User: What surface does this nanobody cover on its target, a DNA primase from Hyphomicrobiales?

Target: MKRRRINFERVASAALAAAPSIVSRWLPDGRREGVEWVARNPKRGDRRHGSLKINLSTGKWADFATGDGGRDLVALAAFLFDLKQPEAAEKVAGMLGVMAYDD

Starting nanobody: QVQLQESGGGLVQPGSSLRLSCAASGFTFGVSEMHWVRQAPGKGPEWVSSISSSGGTINYATSVKGRFSISRDNPSKTLYLQMNSLRPEDSAVYYCARENPFTLKPSSLSELYRGQGTQVTVSS

Structure prediction before any mutation:
Amino acid sequence: MKRRRINFERVASAALAAAPSIVSRWLPDGRREGVEWVARNPKRGDRRHGSLKINLSTGKWADFATGDGGRDLVALAAFLFDLKQPEAAEKVAGMLGVMAYDD
Amino acid sequence: QVQLQESGGGLVQPGSSLRLSCAASGFTFGVSEMHWVRQAPGKGPEWVSSISSSGGTINYATSVKGRFSISRDNPSKTLYLQMNSLRPEDSAVYYCARENPFTLKPSSLSELYRGQGTQVTVSS
């Protein structure tokens, strides 16, 4: 019988290991600045400023213009694509080919 | 229930312009990369153009670069293709298409979600 609990840490850790590939796919208009990916927040209007920052070493992210933020790339997926956390974890796990659920 | 409805096609003469529209619903349009794809009778699909969710990255097929312009209006959930200097070889059904963000590689043309299409016919 398949697992009932999502292992968020495993999914987030796998996402962090692929962080440069993930952020460049989701936020292709951004650029790398040191350890951060800096991008325009696509959920805001047509602003040109790069207020959304993702730390590629930790997976933590924030939009310093709005105060939105999260601890990992699963939370970023939930934010960007209007998903609940479990749904975001399932989609990110599928993207990366990792198991979302515990045994 | 993702829906993409293209419009604005028609029968025009060579050298004419047309503006295609695509009305989107059932998904978060403003975070989605969008494409235009066309298919002429008896041919496989041909990628035309893409635009990132914010509009900051735009790409064109070599065959249309300089003549076509992709744009989007995220508040109205609408994608556009301005087609200028139309040629007979541009005749095709034009499809608006949505990219899948949960793959590490861009989708192949057959994997893109596309609408019903709008017919463009360029004939003298």
């Amino acid at each position: 019988m398949k697992r009932r609990r999502i292992n968020f840490e495993r999914v987030a850790s796998a996402a962090l290991a692929a962080a440069p590939s993930i952020v460049s796919r989701w936020l292709p208009d951004g650029r790398r600045e040191g350890v951060e990916w800096v991008a325009r927040n696509p959920k805001r209007g047509d602003r040109r400023h790069g207020s959304l920052k993702i730390n590629l070493s930790t997976g933590k992210w924030a939009d310093f213009a709005t105060g939105d933020g999260g601890r990992d790339l699963v939370a970023l997926a939930a934010f960007l694509f209007d998903l609940k956390q479990p749904e975001a974890a399932e989609k990110v796990a599928g993207m990366l080919g990792v198991m979302a659920y515990d045994d | 229930q993702v829906q993409l409805q293209e419009s604005g096609g028609g029968l025009v003469q060579p050298g004419s312009s047309l503006r295609l529209s695509c009305a989107a619903s059932g998904f978060t349009f403003g975070v989605s990369e969008m494409h235009w794809v066309r298919q002429a009778p008896g041919k496989g699909p041909e990628w035309v153009s893409s635009i990132s969710s914010s509009g900051g990255t735009i790409n064109y097929a070599t065959s249309v670069k300089g003549r076509f312009s992709i744009s989007r209006d995220n508040p109205s959930k609408t994608l556009y293709l301005q087609m200028n200097s139309l040629r007979p070889e541009d005749s095709a059904v034009y499809y608006c298409a949505r990219e899948n963000p949960f793959t590490l590689k861009p989708s192949s043309l057959s994997e893109l979600y596309r609408g019903q299409g709008t017919q463009v016919t360029v004939s003298s």

Advisor: It covers a helical patch that includes target R25, W26, L80, F81 and M95, along with loop residues D29, P42 and D82. The binder's CDR1 loop lies near target P42 and F81, CDR2 meets D29, and CDR3 reaches from R25 to M95. All structures and outcomes here are computed rather than measured. Each mutant is built on and compared with the baseline, the best design so far.

User: What is the expected binding outcome of T57F with K105N?

Advisor: Probably diminished binding. In CDR2, position 57 only grazes target D29 with either side chain. In CDR3, K105 has a backbone hydrogen bond with target R25 that N105 lacks. That loss may be the cost, though neither replacement is tested alone.

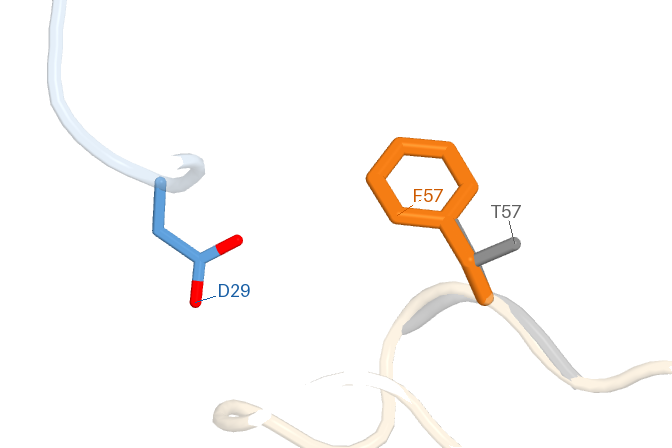
T57F near target D29, with the old side chain gray, the new one orange and the target blue. Only one of the repeated predictions is pictured each time, with dashes for its possible hydrogen bonds; the text follows the consensus of the predictions, so the two can differ.

User: Is the V31I, G56R mutant a stronger or weaker binder than the baseline?

Advisor: Neither; it is predicted to bind about equally, so the baseline stands. In CDR1, isoleucine rests against target P42, L80 and F81 as valine does. In CDR2, R56 adds packing against target D29 and R40, and binder L104 picks up target L96. Repulsion between the new arginine and R40 may offset these gains.

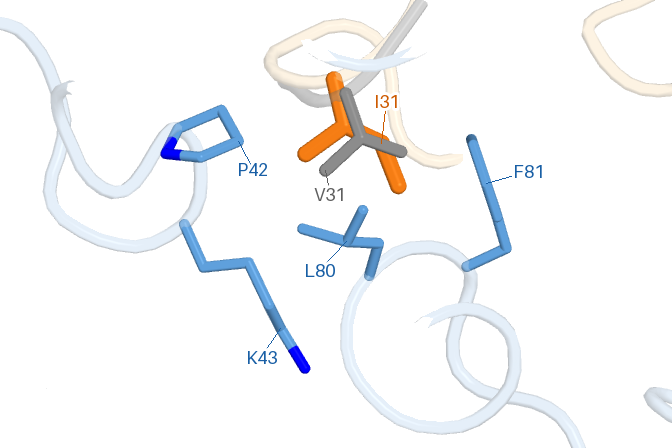
V31I among target P42, K43, L80 and F81.

User: How would S54K with K105E change engagement with the target?

Advisor: It weakens predicted engagement. In CDR2, S54 hydrogen-bonds to target D29, whereas lysine lies against target P42 instead. E105 preserves the backbone bond with target R25, making the lost serine bond the likelier cause.

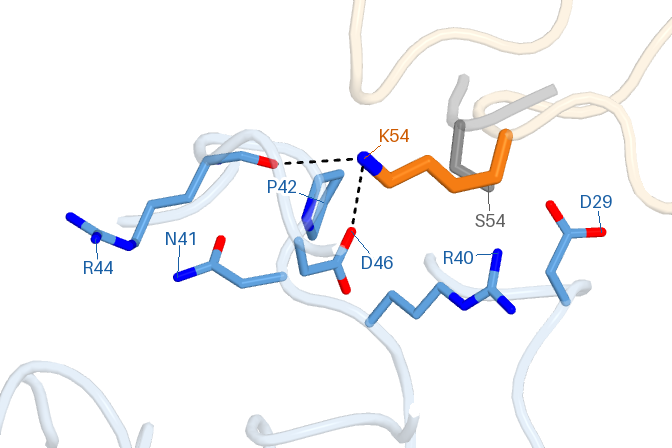
S54K with target D29, R40 and P42.

User: Would S54R with L104Q strengthen the grip?

Advisor: No, the modelled grip weakens. R54 keeps a backbone bond with target D29 but brings positive charge near target R40. In CDR3, glutamine gives up leucine's hydrophobic packing against target M95. Either could hurt, despite new contacts from binder P101 to target R25 and binder F102 to target A77.

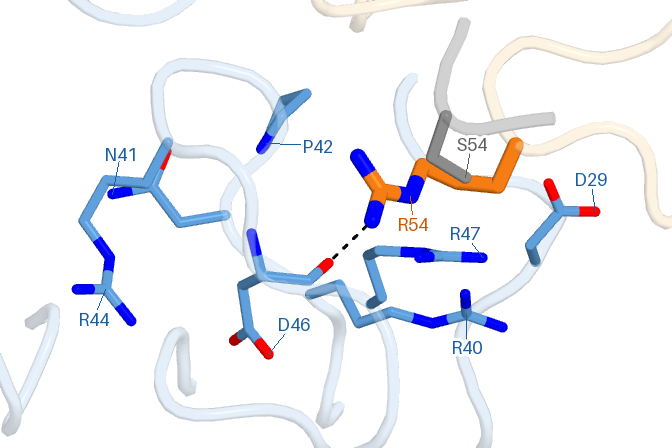
S54R with target D29, R40 and neighbouring residues.

User: What should be expected of P101M with T103R?

Advisor: Probably improved binding, and both CDR3 replacements enter the baseline. M101 retains proline's backbone bond with target W26 and its contact with F81, while adding packing against target R25 and W26. A flexible, nonpolar side chain plausibly fits this aromatic surface more fully. R103 keeps only the backbone part of threonine's bonding to R25. Elsewhere, binder E33 gains a salt bridge with R25, and binder L104 reaches target S21. The credit belongs to the pair.

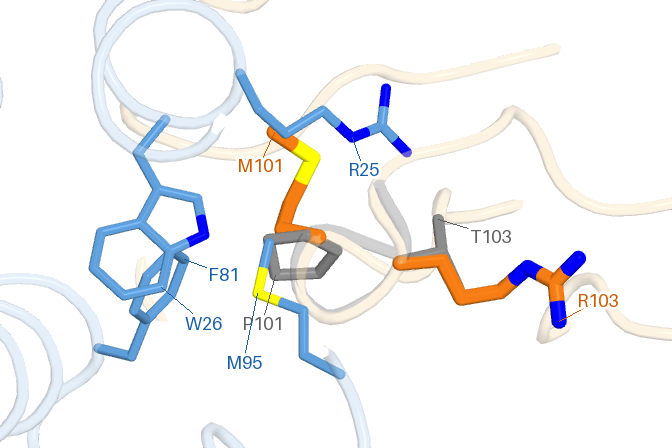
P101M and T103R with target R25, W26, F81 and M95.

User: Which describes M101L with R103T, a stronger binder or a weaker one?

Advisor: A weaker one, by prediction. Branched leucine stops packing against target W26. Threonine recovers its hydrogen bond to target R25, but binder E33 loses its salt bridge there, and binder F102 leaves target L83. Restoring the threonine bond appears insufficient to compensate.

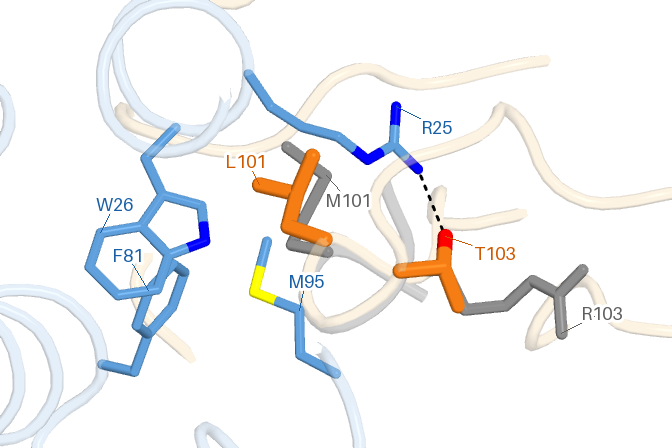
M101L and R103T with target R25, W26, F81 and M95.

User: What would R103Y with L104H do to engagement?

Advisor: It is computed to weaken it. Tyrosine maintains the backbone bond with target R25. L104 nestles against target S21, I22 and M95, but the more polar histidine retains only M95, suggesting a poorer match to this largely nonpolar spot.

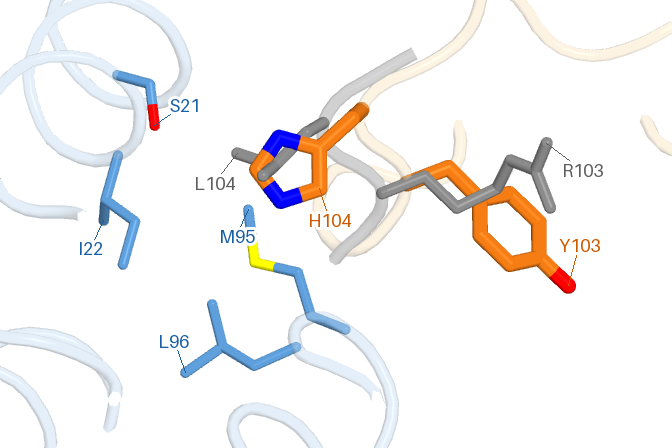
L104H and R103Y, shown with target S21, I22, M95 and L96.

User: Would F102M with R103Y tighten the hold?

Advisor: No, it is expected to loosen it. In CDR3, the F102 ring spans target W26, A77, F81, L83, K91 and M95, while methionine reaches only W26, F81 and K91. Y103 keeps the backbone bond with target R25. Other contacts shift both ways: binder T57 gains a bond to target D29, and binder E33 loses its salt bridge. The missing ring is a plausible cause, but R103Y may contribute.

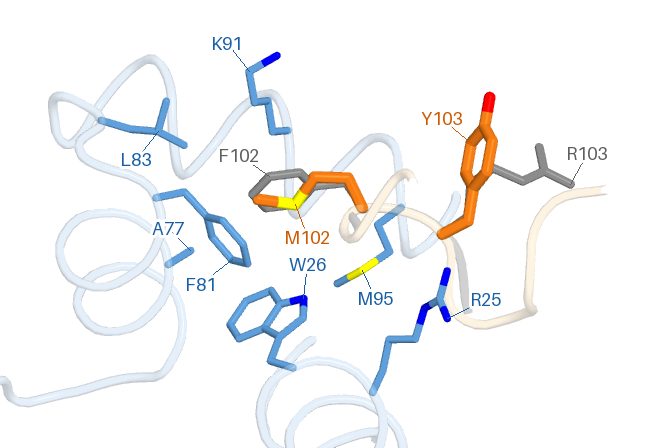
F102M and R103Y with target R25, W26, F81, K91 and M95.

User: What is the likely outcome of G30A with K105E?

Advisor: Improved binding is predicted, and both are carried forward. In CDR1, alanine's methyl group settles against target P42, which glycine hardly reaches. Position 105 only brushes target R25 before and after, although a negative charge may suit that neighbour. Binder E99 also gains packing against R25, while binder T28 loses a bond to the target L80 backbone. The replacements' shares cannot be separated.

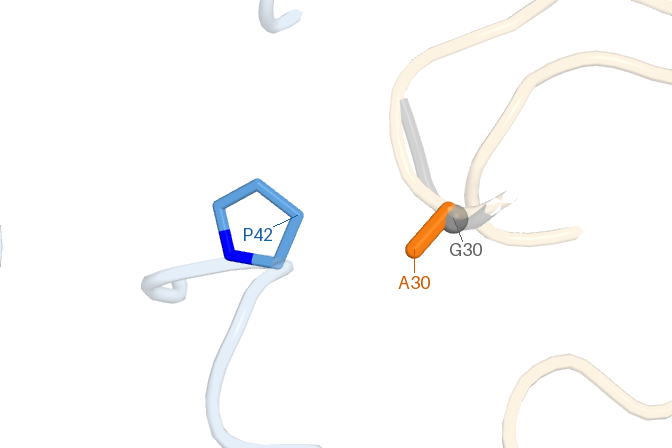
G30A beside target P42.

User: Does T28I make a stronger binder or a weaker one?

Advisor: Neither; modelled binding is about the same, and T28 stays. This CDR1 position trades a hydrogen bond to target D82 for packing against target F81 and D82, apparently an even exchange.

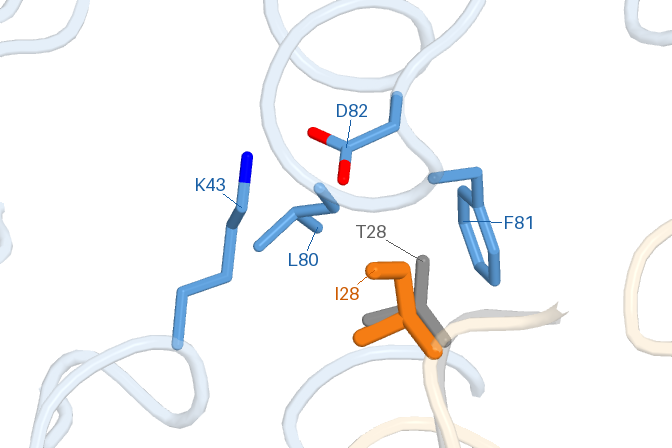
T28I with target K43, L80, F81 and D82.

User: How would S32Y alter engagement?

Advisor: It strengthens predicted engagement and joins the baseline. Serine at this CDR1 position has no lasting target contact, whereas tyrosine reaches target F81, probably extending the aromatic packing. Binder G56 and T57 also gain hydrogen bonds with target D29, and binder E105 a backbone bond with target R25, so the whole interface may sit better.

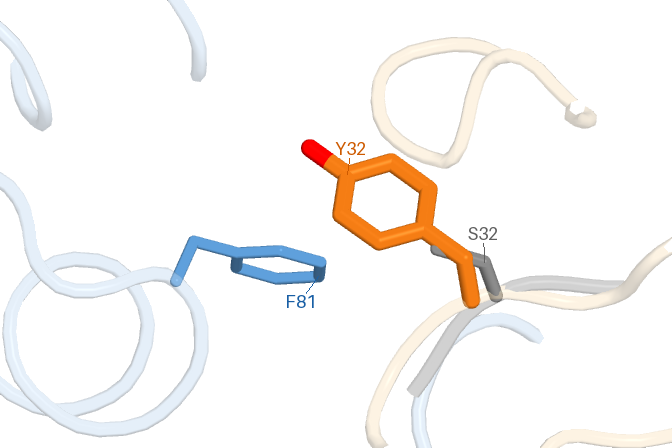
S32Y beside target F81.

User: Would V31I alone strengthen the grip?

Advisor: No, computed binding stays roughly where it is, and valine remains. Both side chains touch target P42, L80 and F81, so the extra carbon seems to add little.

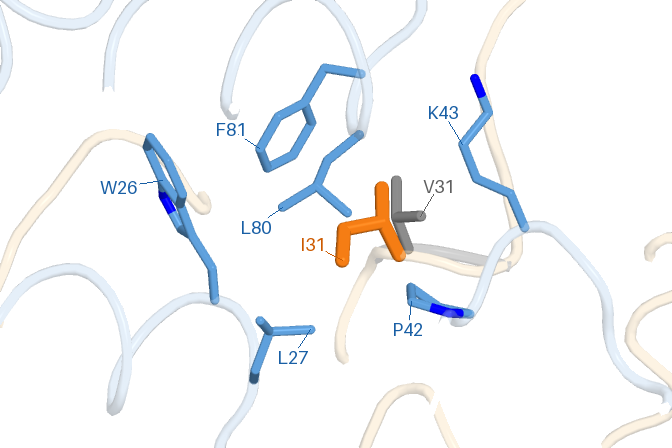
V31I with target W26, P42, L80 and F81.

User: What binding outcome is expected from V31L with F102L?

Advisor: Probably diminished binding. L31 keeps valine's partners, but L102 falls short of target M95, which phenylalanine reaches. Binder S52, G56 and T57 also lose their bonds with target D29. As with methionine, the smaller reach at 102 suggests that the ring matters, though this replacement is not isolated either.

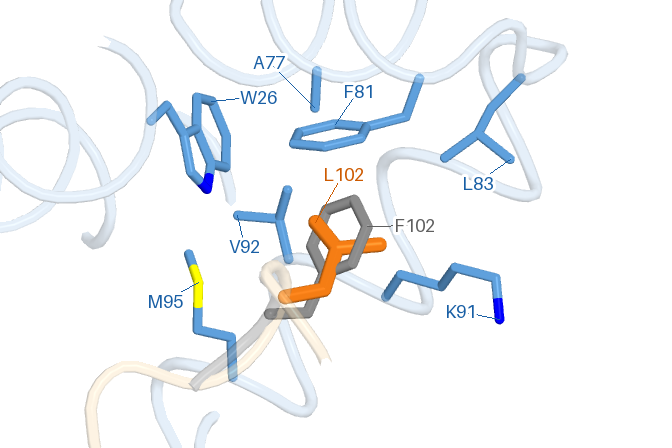
F102L with target W26, F81, K91 and M95.

User: Is S54R by itself stronger or weaker than the baseline?

Advisor: Weaker, according to the prediction. Serine's hydrogen bond and packing with target D29 disappear. Arginine instead lies against target R40 and P42 and bonds to the target G45 backbone. Losing D29 while approaching the positive R40 probably outweighs those new contacts.

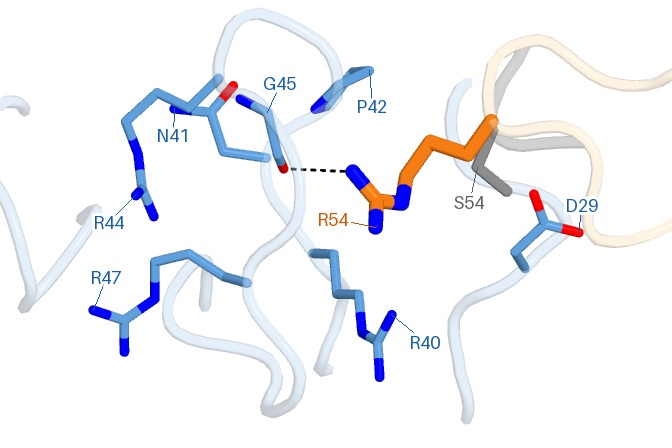
S54R with target D29, R40, P42 and G45.

User: How would T28M with L104Q affect engagement?

Advisor: Modelled engagement weakens. M28 exchanges the hydrogen bond to target D82 for packing against target K43 and D82. Q104 still touches target M95 and bonds to its backbone, but loses target S21 and I22. Although binder F102 regains target L83, the result again fits a preference for leucine at 104, with M28's part unresolved.

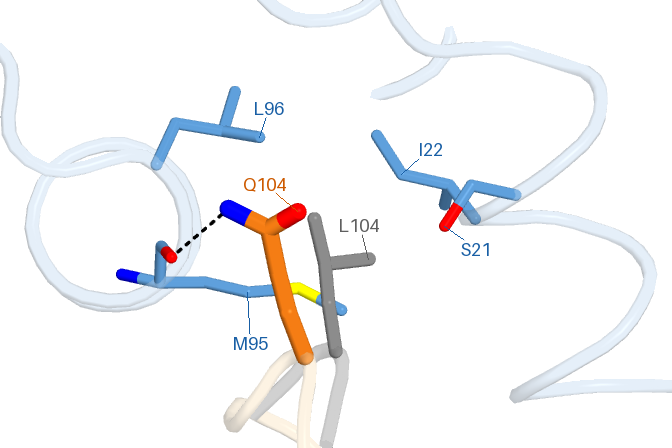
L104Q with target S21, I22, M95 and L96.

User: Would V31N give a firmer grip?

Advisor: No, the predicted grip is weaker. Asparagine retains contact with target P42, L80 and F81 and adds a hydrogen bond to the L80 backbone, while binder T28 loses its bond to target D82 and merely touches it. That loss, or the cost of stripping water from an amide among nonpolar neighbours, may exceed the gain.

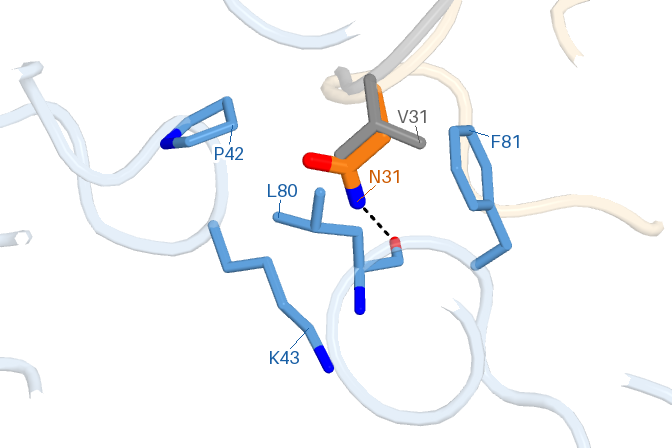
V31N with target P42, K43, L80 and F81.

User: Which design is best overall?

Advisor: The one carrying G30A, S32Y, P101M, T103R and K105E. It is predicted to bind far better than the start, with a confidently modelled interface.

Final nanobody: QVQLQESGGGLVQPGSSLRLSCAASGFTFAVYEMHWVRQAPGKGPEWVSSISSSGGTINYATSVKGRFSISRDNPSKTLYLQMNSLRPEDSAVYYCARENMFRLEPSSLSELYRGQGTQVTVSS

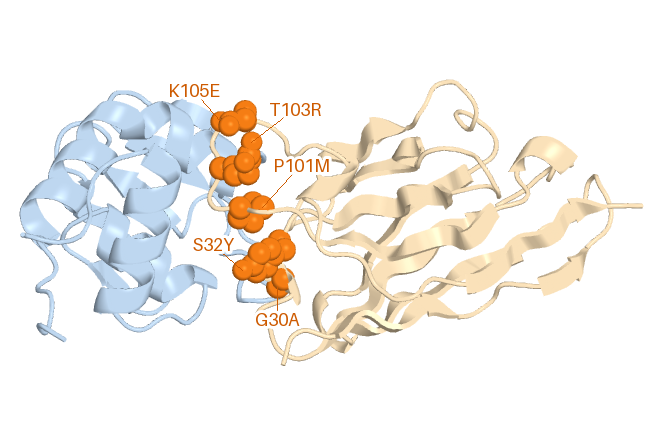
The final complex, with the target pale blue, the binder pale orange and side chains that differ from the start as orange spheres.

User: What does this target want from a binder?

Advisor: The predictions favor nonpolar and aromatic coverage of target W26, F81 and M95. In CDR3, that means flexible methionine at 101, phenylalanine at 102 and leucine at 104, each inferred from paired replacements. In CDR1, it means valine or isoleucine at 31 and tyrosine at 32, the only gain traced to a single replacement. Binder A30 and E105 are favored as a pair, and position 28 accepts threonine or isoleucine.

Around that core, the predictions favor polar anchors. Small hydroxyl residues at binder 52, 54 and 57 bond with target D29, while binder E99 forms a salt bridge with target R25, supported by backbone bonds involving binder N100, R103 and E105. They disfavor long positive side chains at 54, polar ones at 31 and 104, and giving up the ring at 102.